Student: The target is an ArsR family transcriptional regulator from Bacillota: MWRNIGGVSVKKTLAITKALADENRLRIIMMVKDREACVCQIVEVIGNAPSTVSKHLSILKAAGLLDSYKQGRWIYYHRPARPSTAVEMALNFVFDSLKDSEVIAQDRLVGKVVCEQDPEELTKWQRER

The starting nanobody, numbered sequentially, is: QVQLVESGGGLVQPGRSLRLSCAASGYTVSDSSMAWYRQAPGKQRELVASIFITGVTDYADSVKGRFTISRDNGKNTVYLQMNSLKPEDTAVYYCNVFFNDYWGQGTQVTVSS

Backbone model:
Amino acid sequence: MWRNIGGVSVKKTLAITKALADENRLRIIMMVKDREACVCQIVEVIGNAPSTVSKHLSILKAAGLLDSYKQGRWIYYHRPARPSTAVEMALNFVFDSLKDSEVIAQDRLVGKVVCEQDPEELTKWQRER
Amino acid sequence: QVQLVESGGGLVQPGRSLRLSCAASGYTVSDSSMAWYRQAPGKQRELVASIFITGVTDYADSVKGRFTISRDNGKNTVYLQMNSLKPEDTAVYYCNVFFNDYWGQGTQVTVSS
């Protein structure tokens, strides 16, 4: 039976739209548009608690809007390498809609500095504050 | 601005090897994830191999075990070593920053007996 394999369904589409319905998840999508980031880097830019950021990442990954890999003990998140057609269309909508957003521009400036830092040192600093 | 120039393509027999090079200018190849894409006639461009900032690599299933992506930061160059080439590997190959919308002319690889 070849139905539902690789096809678009109402449930899959709903998961995508629900995942996009959050300001911070949209910011995370834009943050990883051009480069990978680990949780501590995303926390530093977004300003949410680490557990909240981890929940956002889980929701985005479950909808296919992000992927991840491990390097050592760190998990790095990035845009999906081989998105479904529905995910690709959704990501392009977000990228195009937010390309001139001042919030995204601010996030990019902070992100340039944050992504140059050692994740180990950044995590220590975050724990102290 | 940023230029990425692919080279090393050619006509080869099945089973042979080629190494593609992607020389970057106006951009440092270690600053982002880099990738090789290919496009066969009448088909969509597909991601073949990627190398993340950390050095972690990923490959399409059709090339896994045969192709190796690598990066030489001193030469500001990304490579694709293609072994055990098959006629199905015939395509124009492009190097790019991961998911960038700007594309060069690429380099043609033709695998034919």

Tutor: Every structure and outcome here is a computed prediction, with no binding measurements behind it.

Student: Does Y59→I/F99→W in the nanobody compromise recognition of the target?

Tutor: No, predicted recognition improves, making this mutant our template. In CDR3, F99 rests against target R79 and A81, whereas W99 meets H78 and R79 and hydrogen-bonds to the R79 backbone. Tryptophan's larger ring and NH donor plausibly help, though position 59 also changes, losing a faint contact with target R82.

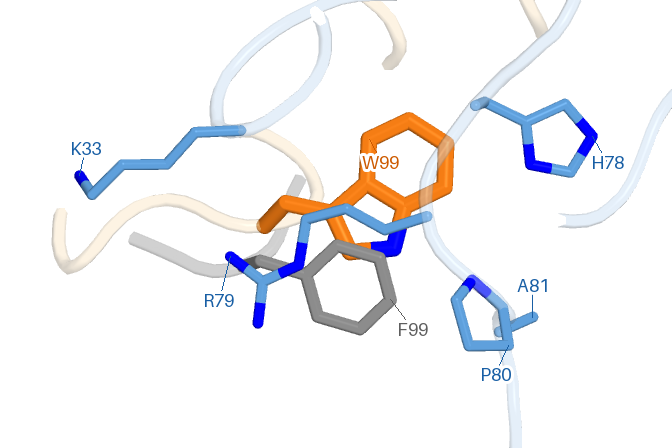
F99→W near target H78 and R79, with the old side chain gray, the new orange and target residues blue. The close-ups each come from a single predicted structure, whose polar contacts are dashed; the text counts only contacts that most of the models share.

Student: Is the F52→Y/T54→A mutant a stronger binder than the template, or a weaker one?

Tutor: A stronger one, as modelled, and it becomes the template. Both CDR2 positions keep their target neighbours: E36, Y69 and H78 for residue 52, and Y69, Q71 and Y76 for residue 54. Alanine hydrogen-bonds to Y69 through its backbone, so threonine's hydroxyl seems dispensable, but the contacts don't explain the gain.

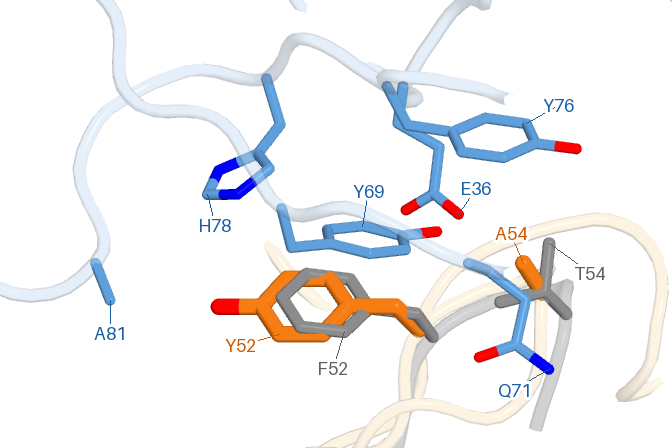
F52→Y/T54→A among target E36, Y69, Q71, Y76 and H78.

Student: Would S32→G/S33→A/V56→P leave binding unaffected?

Tutor: No, predicted binding rises, and all three carry forward. CDR1 gives up a light touch on target D34 and a hydrogen bond to E36. Proline keeps valine's contacts with target Y69 and Q71 and may stiffen CDR2, although no mutation is isolated.

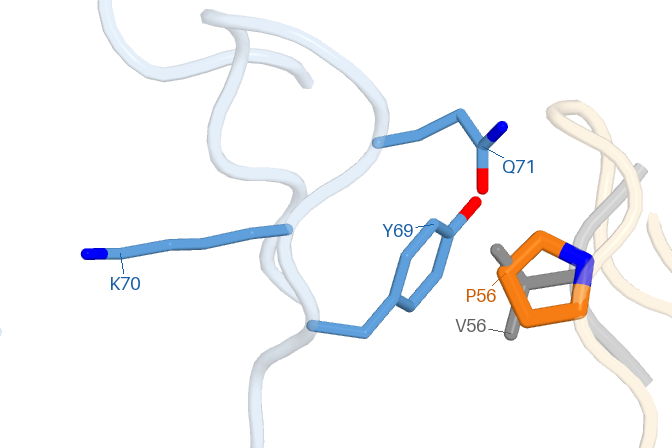
V56→P beside target Y69, K70 and Q71.

Student: Is binding lower or higher after D31→W/W99→Q?

Tutor: Much lower in the prediction, so the template stays. W99 lies against target E36, H78 and R79, while glutamine only grazes R79 and E88. The nanobody shifts, and its N100 loses a hydrogen bond to target D34. New contacts from W31 to target R35 and E36 apparently cannot compensate.

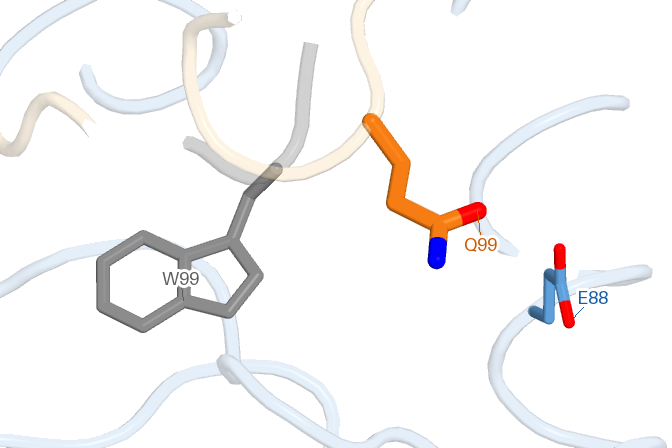
W99→Q near target E88, with the template laid onto the mutant's pose.

Student: Does A54→T/P56→N give the target a stronger partner?

Tutor: No, a weaker one is predicted. Threonine keeps alanine's neighbours, but asparagine loses proline's contact with target Q71, and framework L47 parts from target A81. Reduced packing or a looser loop could be responsible.

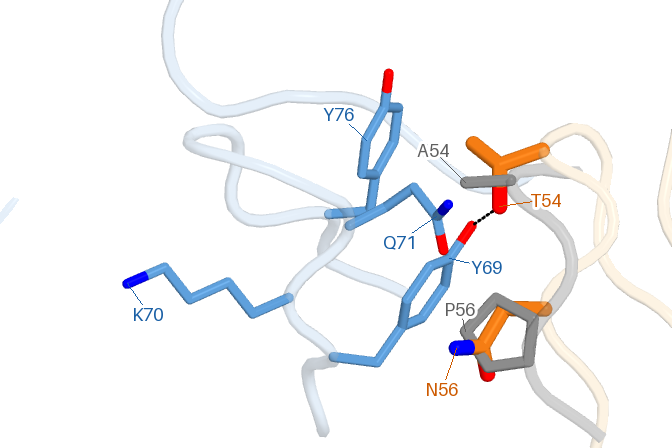
A54→T/P56→N beside target Y69, Q71 and Y76.

Student: Does D31→E/F98→W give better affinity than the template has?

Tutor: No, computed affinity is about equal, so neither is kept. E31 just brushes target R35, and W98 sits against target A81 as phenylalanine does. The bigger ring finds no additional partner.

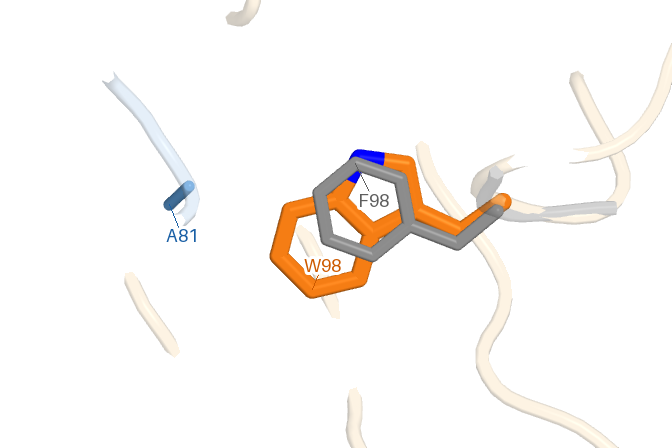
F98→W beside target A81.

Student: Does D31→E/W99→Y compromise recognition?

Tutor: Yes, predicted recognition suffers badly. Tyrosine hydrogen-bonds to target H78 and still meets R79, but lacks tryptophan's packing against E36 and H78. Since D31→E appears tolerated in the previous mutant, losing the broad indole ring is the likelier cause.

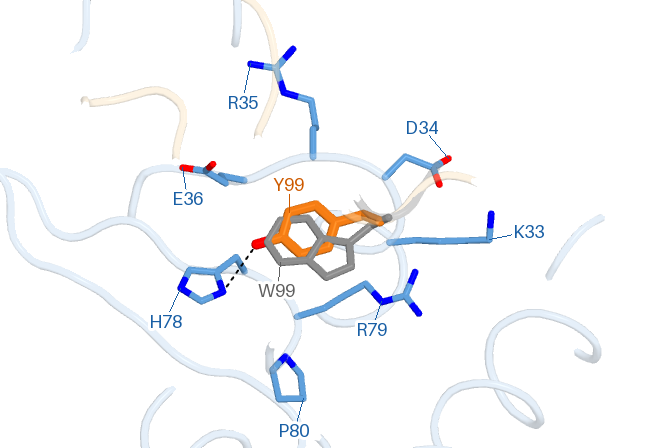
W99→Y near target E36, H78 and R79.

Student: Which describes I53→P/A54→V/N100→T better, a stronger binder or a weaker one?

Tutor: A far weaker one, by prediction. Each position loses a hydrogen bond, to target E36, Y69 and D34 respectively. Proline has no backbone NH to donate, valine may crowd the loop, and threonine may not reach, but their shares cannot be separated.

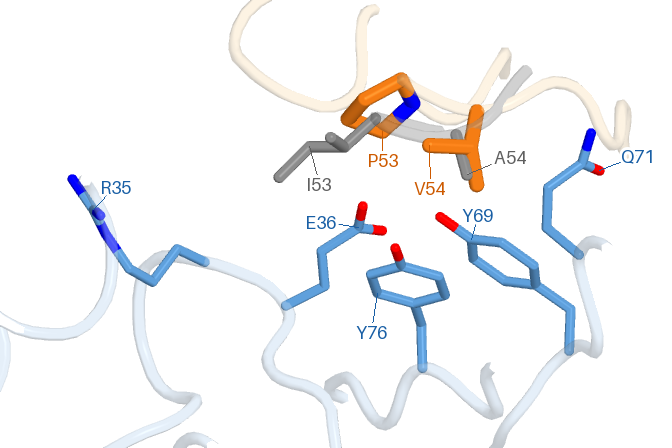
I53→P/A54→V near target E36, Y69, Q71 and Y76.

Student: Is it true that Y52→E/N100→Q leaves binding unaffected?

Tutor: No, modelled binding drops sharply, and the nanobody docks differently. Residue 52 leaves target E36, Y69 and H78 for a glancing contact with K12, while residue 100 bonds to target D67 instead of D34. Repulsion between the new glutamate and target E36 may contribute.

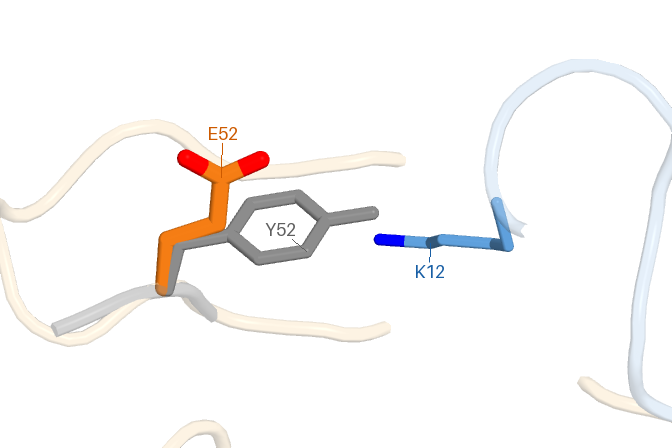
Y52→E near target K12, with the template laid onto the mutant's pose.

Student: After D31→S/I53→L, is binding lower or higher?

Tutor: Higher, as computed, and this becomes the template. Leucine keeps the backbone hydrogen bond to target E36 but moves its packing from E36 to Y76, whose ring may better suit a hydrophobic side chain. Residue 31 has no stable contact either way, though an indirect effect remains possible.

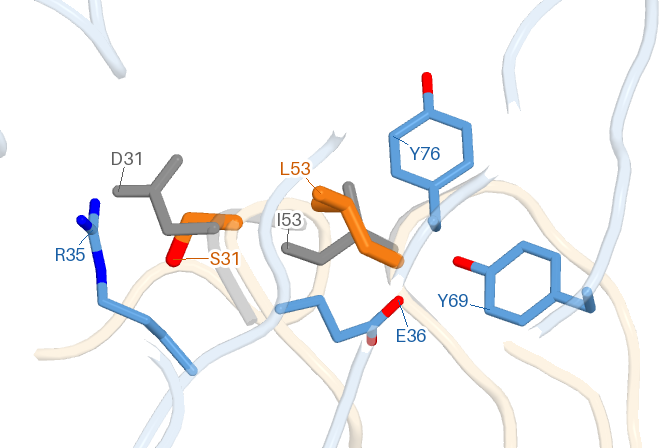
D31→S/I53→L near target R35, E36 and Y76.

Student: Would A33→S/D58→N/N100→K give the target a stronger partner?

Tutor: No, a much weaker one is expected. In the template, D58 forms a salt bridge with target R82, and N100 hydrogen-bonds to the target's D34 backbone. Asparagine lacks the charge for that bridge, but the mutant cannot be placed reliably, so its contacts are unknown.

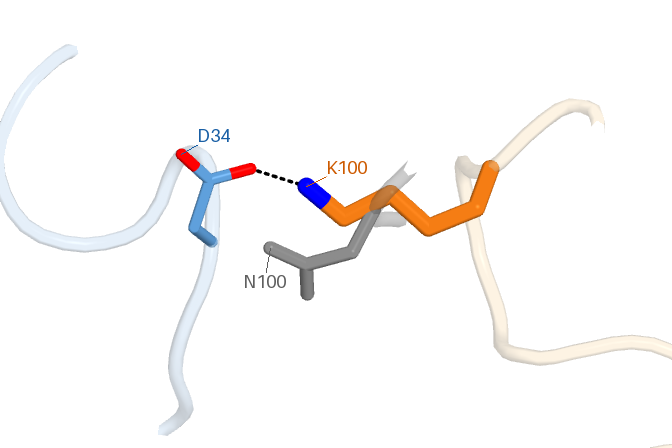
N100→K with target D34.

Student: Does Y52→H/L53→K give better affinity?

Tutor: No, predicted affinity is poorer. Histidine keeps tyrosine's neighbours and adds a hydrogen bond to target E36. Lysine reaches the backbone of target C115 but leaves Y76. New polar bonds must compete with water and may not repay the lost packing.

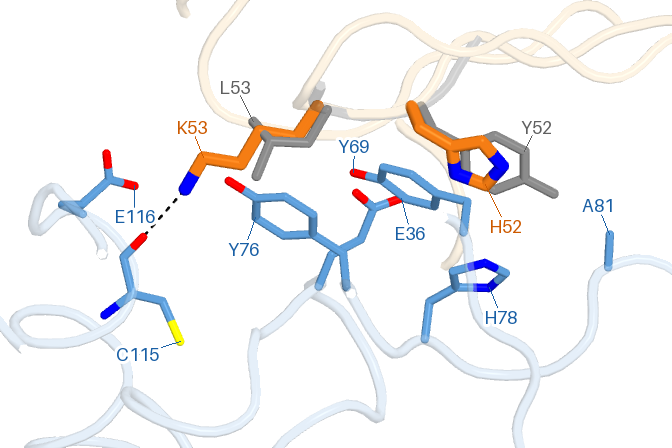
Y52→H/L53→K near target E36, Y76, H78 and C115.

Student: Is recognition compromised by L53→N/A54→I/W99→E?

Tutor: Yes, severely in the prediction, with no trustworthy arrangement to inspect. The mutant removes the leucine against target Y76 and the indole against E36, H78 and R79, while enlarging residue 54. Any of these could matter.

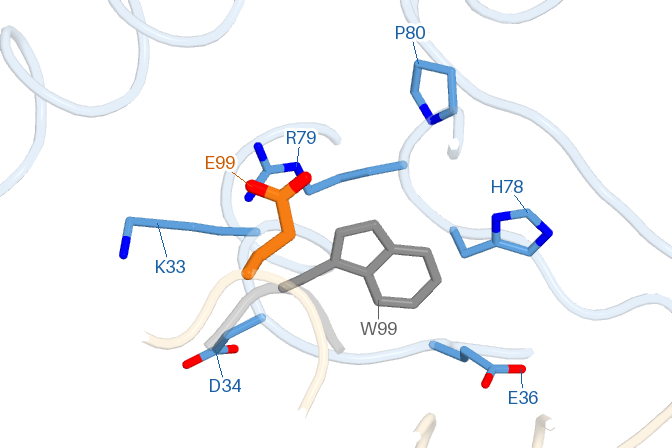
W99→E near target E36, H78 and R79, with the mutant laid onto the template's pose.

Student: Is Y52→L/L53→Y/I59→R a stronger binder or a weaker one?

Tutor: Far weaker, as modelled. All three positions keep their partners, so the contacts don't explain it. Leucine might fit less well than a flat ring against target Y69 and H78, or R59 might repel target R82.

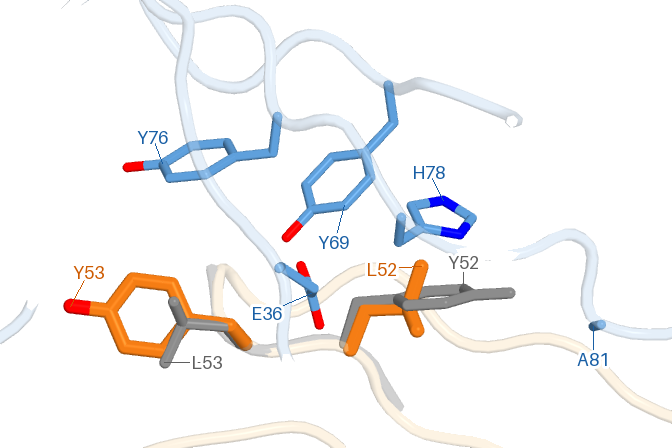
Y52→L/L53→Y among target E36, Y69, Y76 and H78.

Student: Would Y52→N/F98→W/N100→T leave binding unchanged?

Tutor: No, predicted binding falls steeply. N52 gains a hydrogen bond to target E36 but loses H78, and T100 no longer bonds to target D34. F98→W seems tolerated earlier, so suspicion falls on the other two.

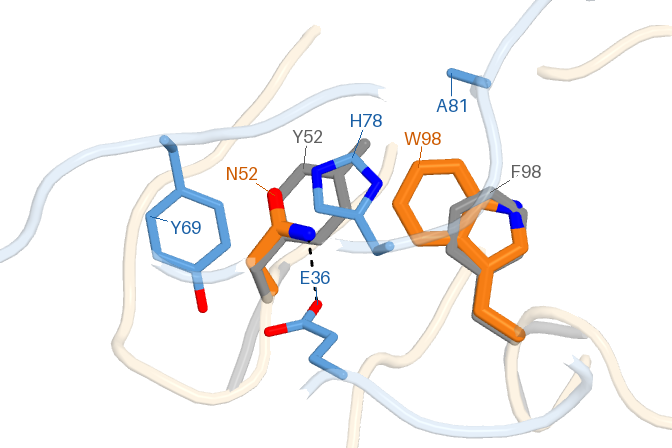
Y52→N/F98→W near target E36, Y69, H78 and A81.

Student: Which design is best overall?

Tutor: The template that emerges from D31→S/I53→L, with a confidently modelled interface and far better predicted binding than the start: QVQLVESGGGLVQPGRSLRLSCAASGYTVSSGAMAWYRQAPGKQRELVASIYLAGPTDIADSVKGRFTISRDNGKNTVYLQMNSLKPEDTAVYYCNVFWNDYWGQGTQVTVSS

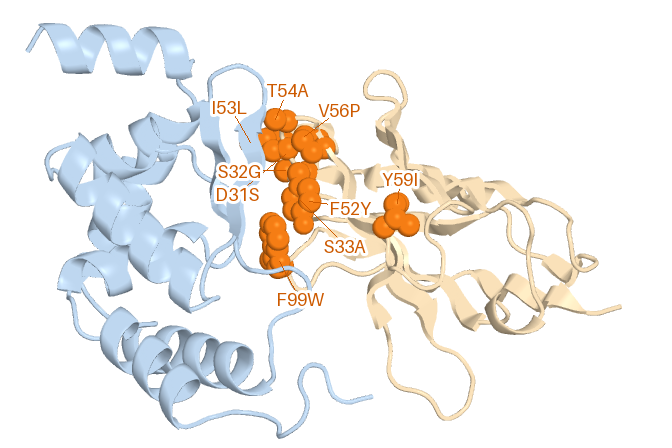
The final complex, with the target pale blue, the nanobody pale orange and side chains that differ from the start as orange spheres.

Student: What does this target want from a binder?

Tutor: The predictions favor aromatic and compact hydrophobic side chains against its strands and neighbouring loops. In CDR2, that means Y52 against target E36, Y69 and H78, L53 against target Y76, and small A54 and rigid P56 against target Y69 and Q71. In CDR3, they favor tryptophan at 99, spanning target E36, H78 and R79, and a ring at 98 against target A81.

Around these, the best design keeps framework L47 against target A81 and R82, acidic D58 paired with target R82, N100 bonded to target D34, and backbone hydrogen bonds from 53 and 54.

The predictions disfavor mutants that replace W99 or N100, remove the ring at 52, enlarge 54, or put proline or polar residues at 53. Because the mutations come in groups, each preference is an inference, but new hydrogen bonds repeatedly fail to rescue mutants that lose packing.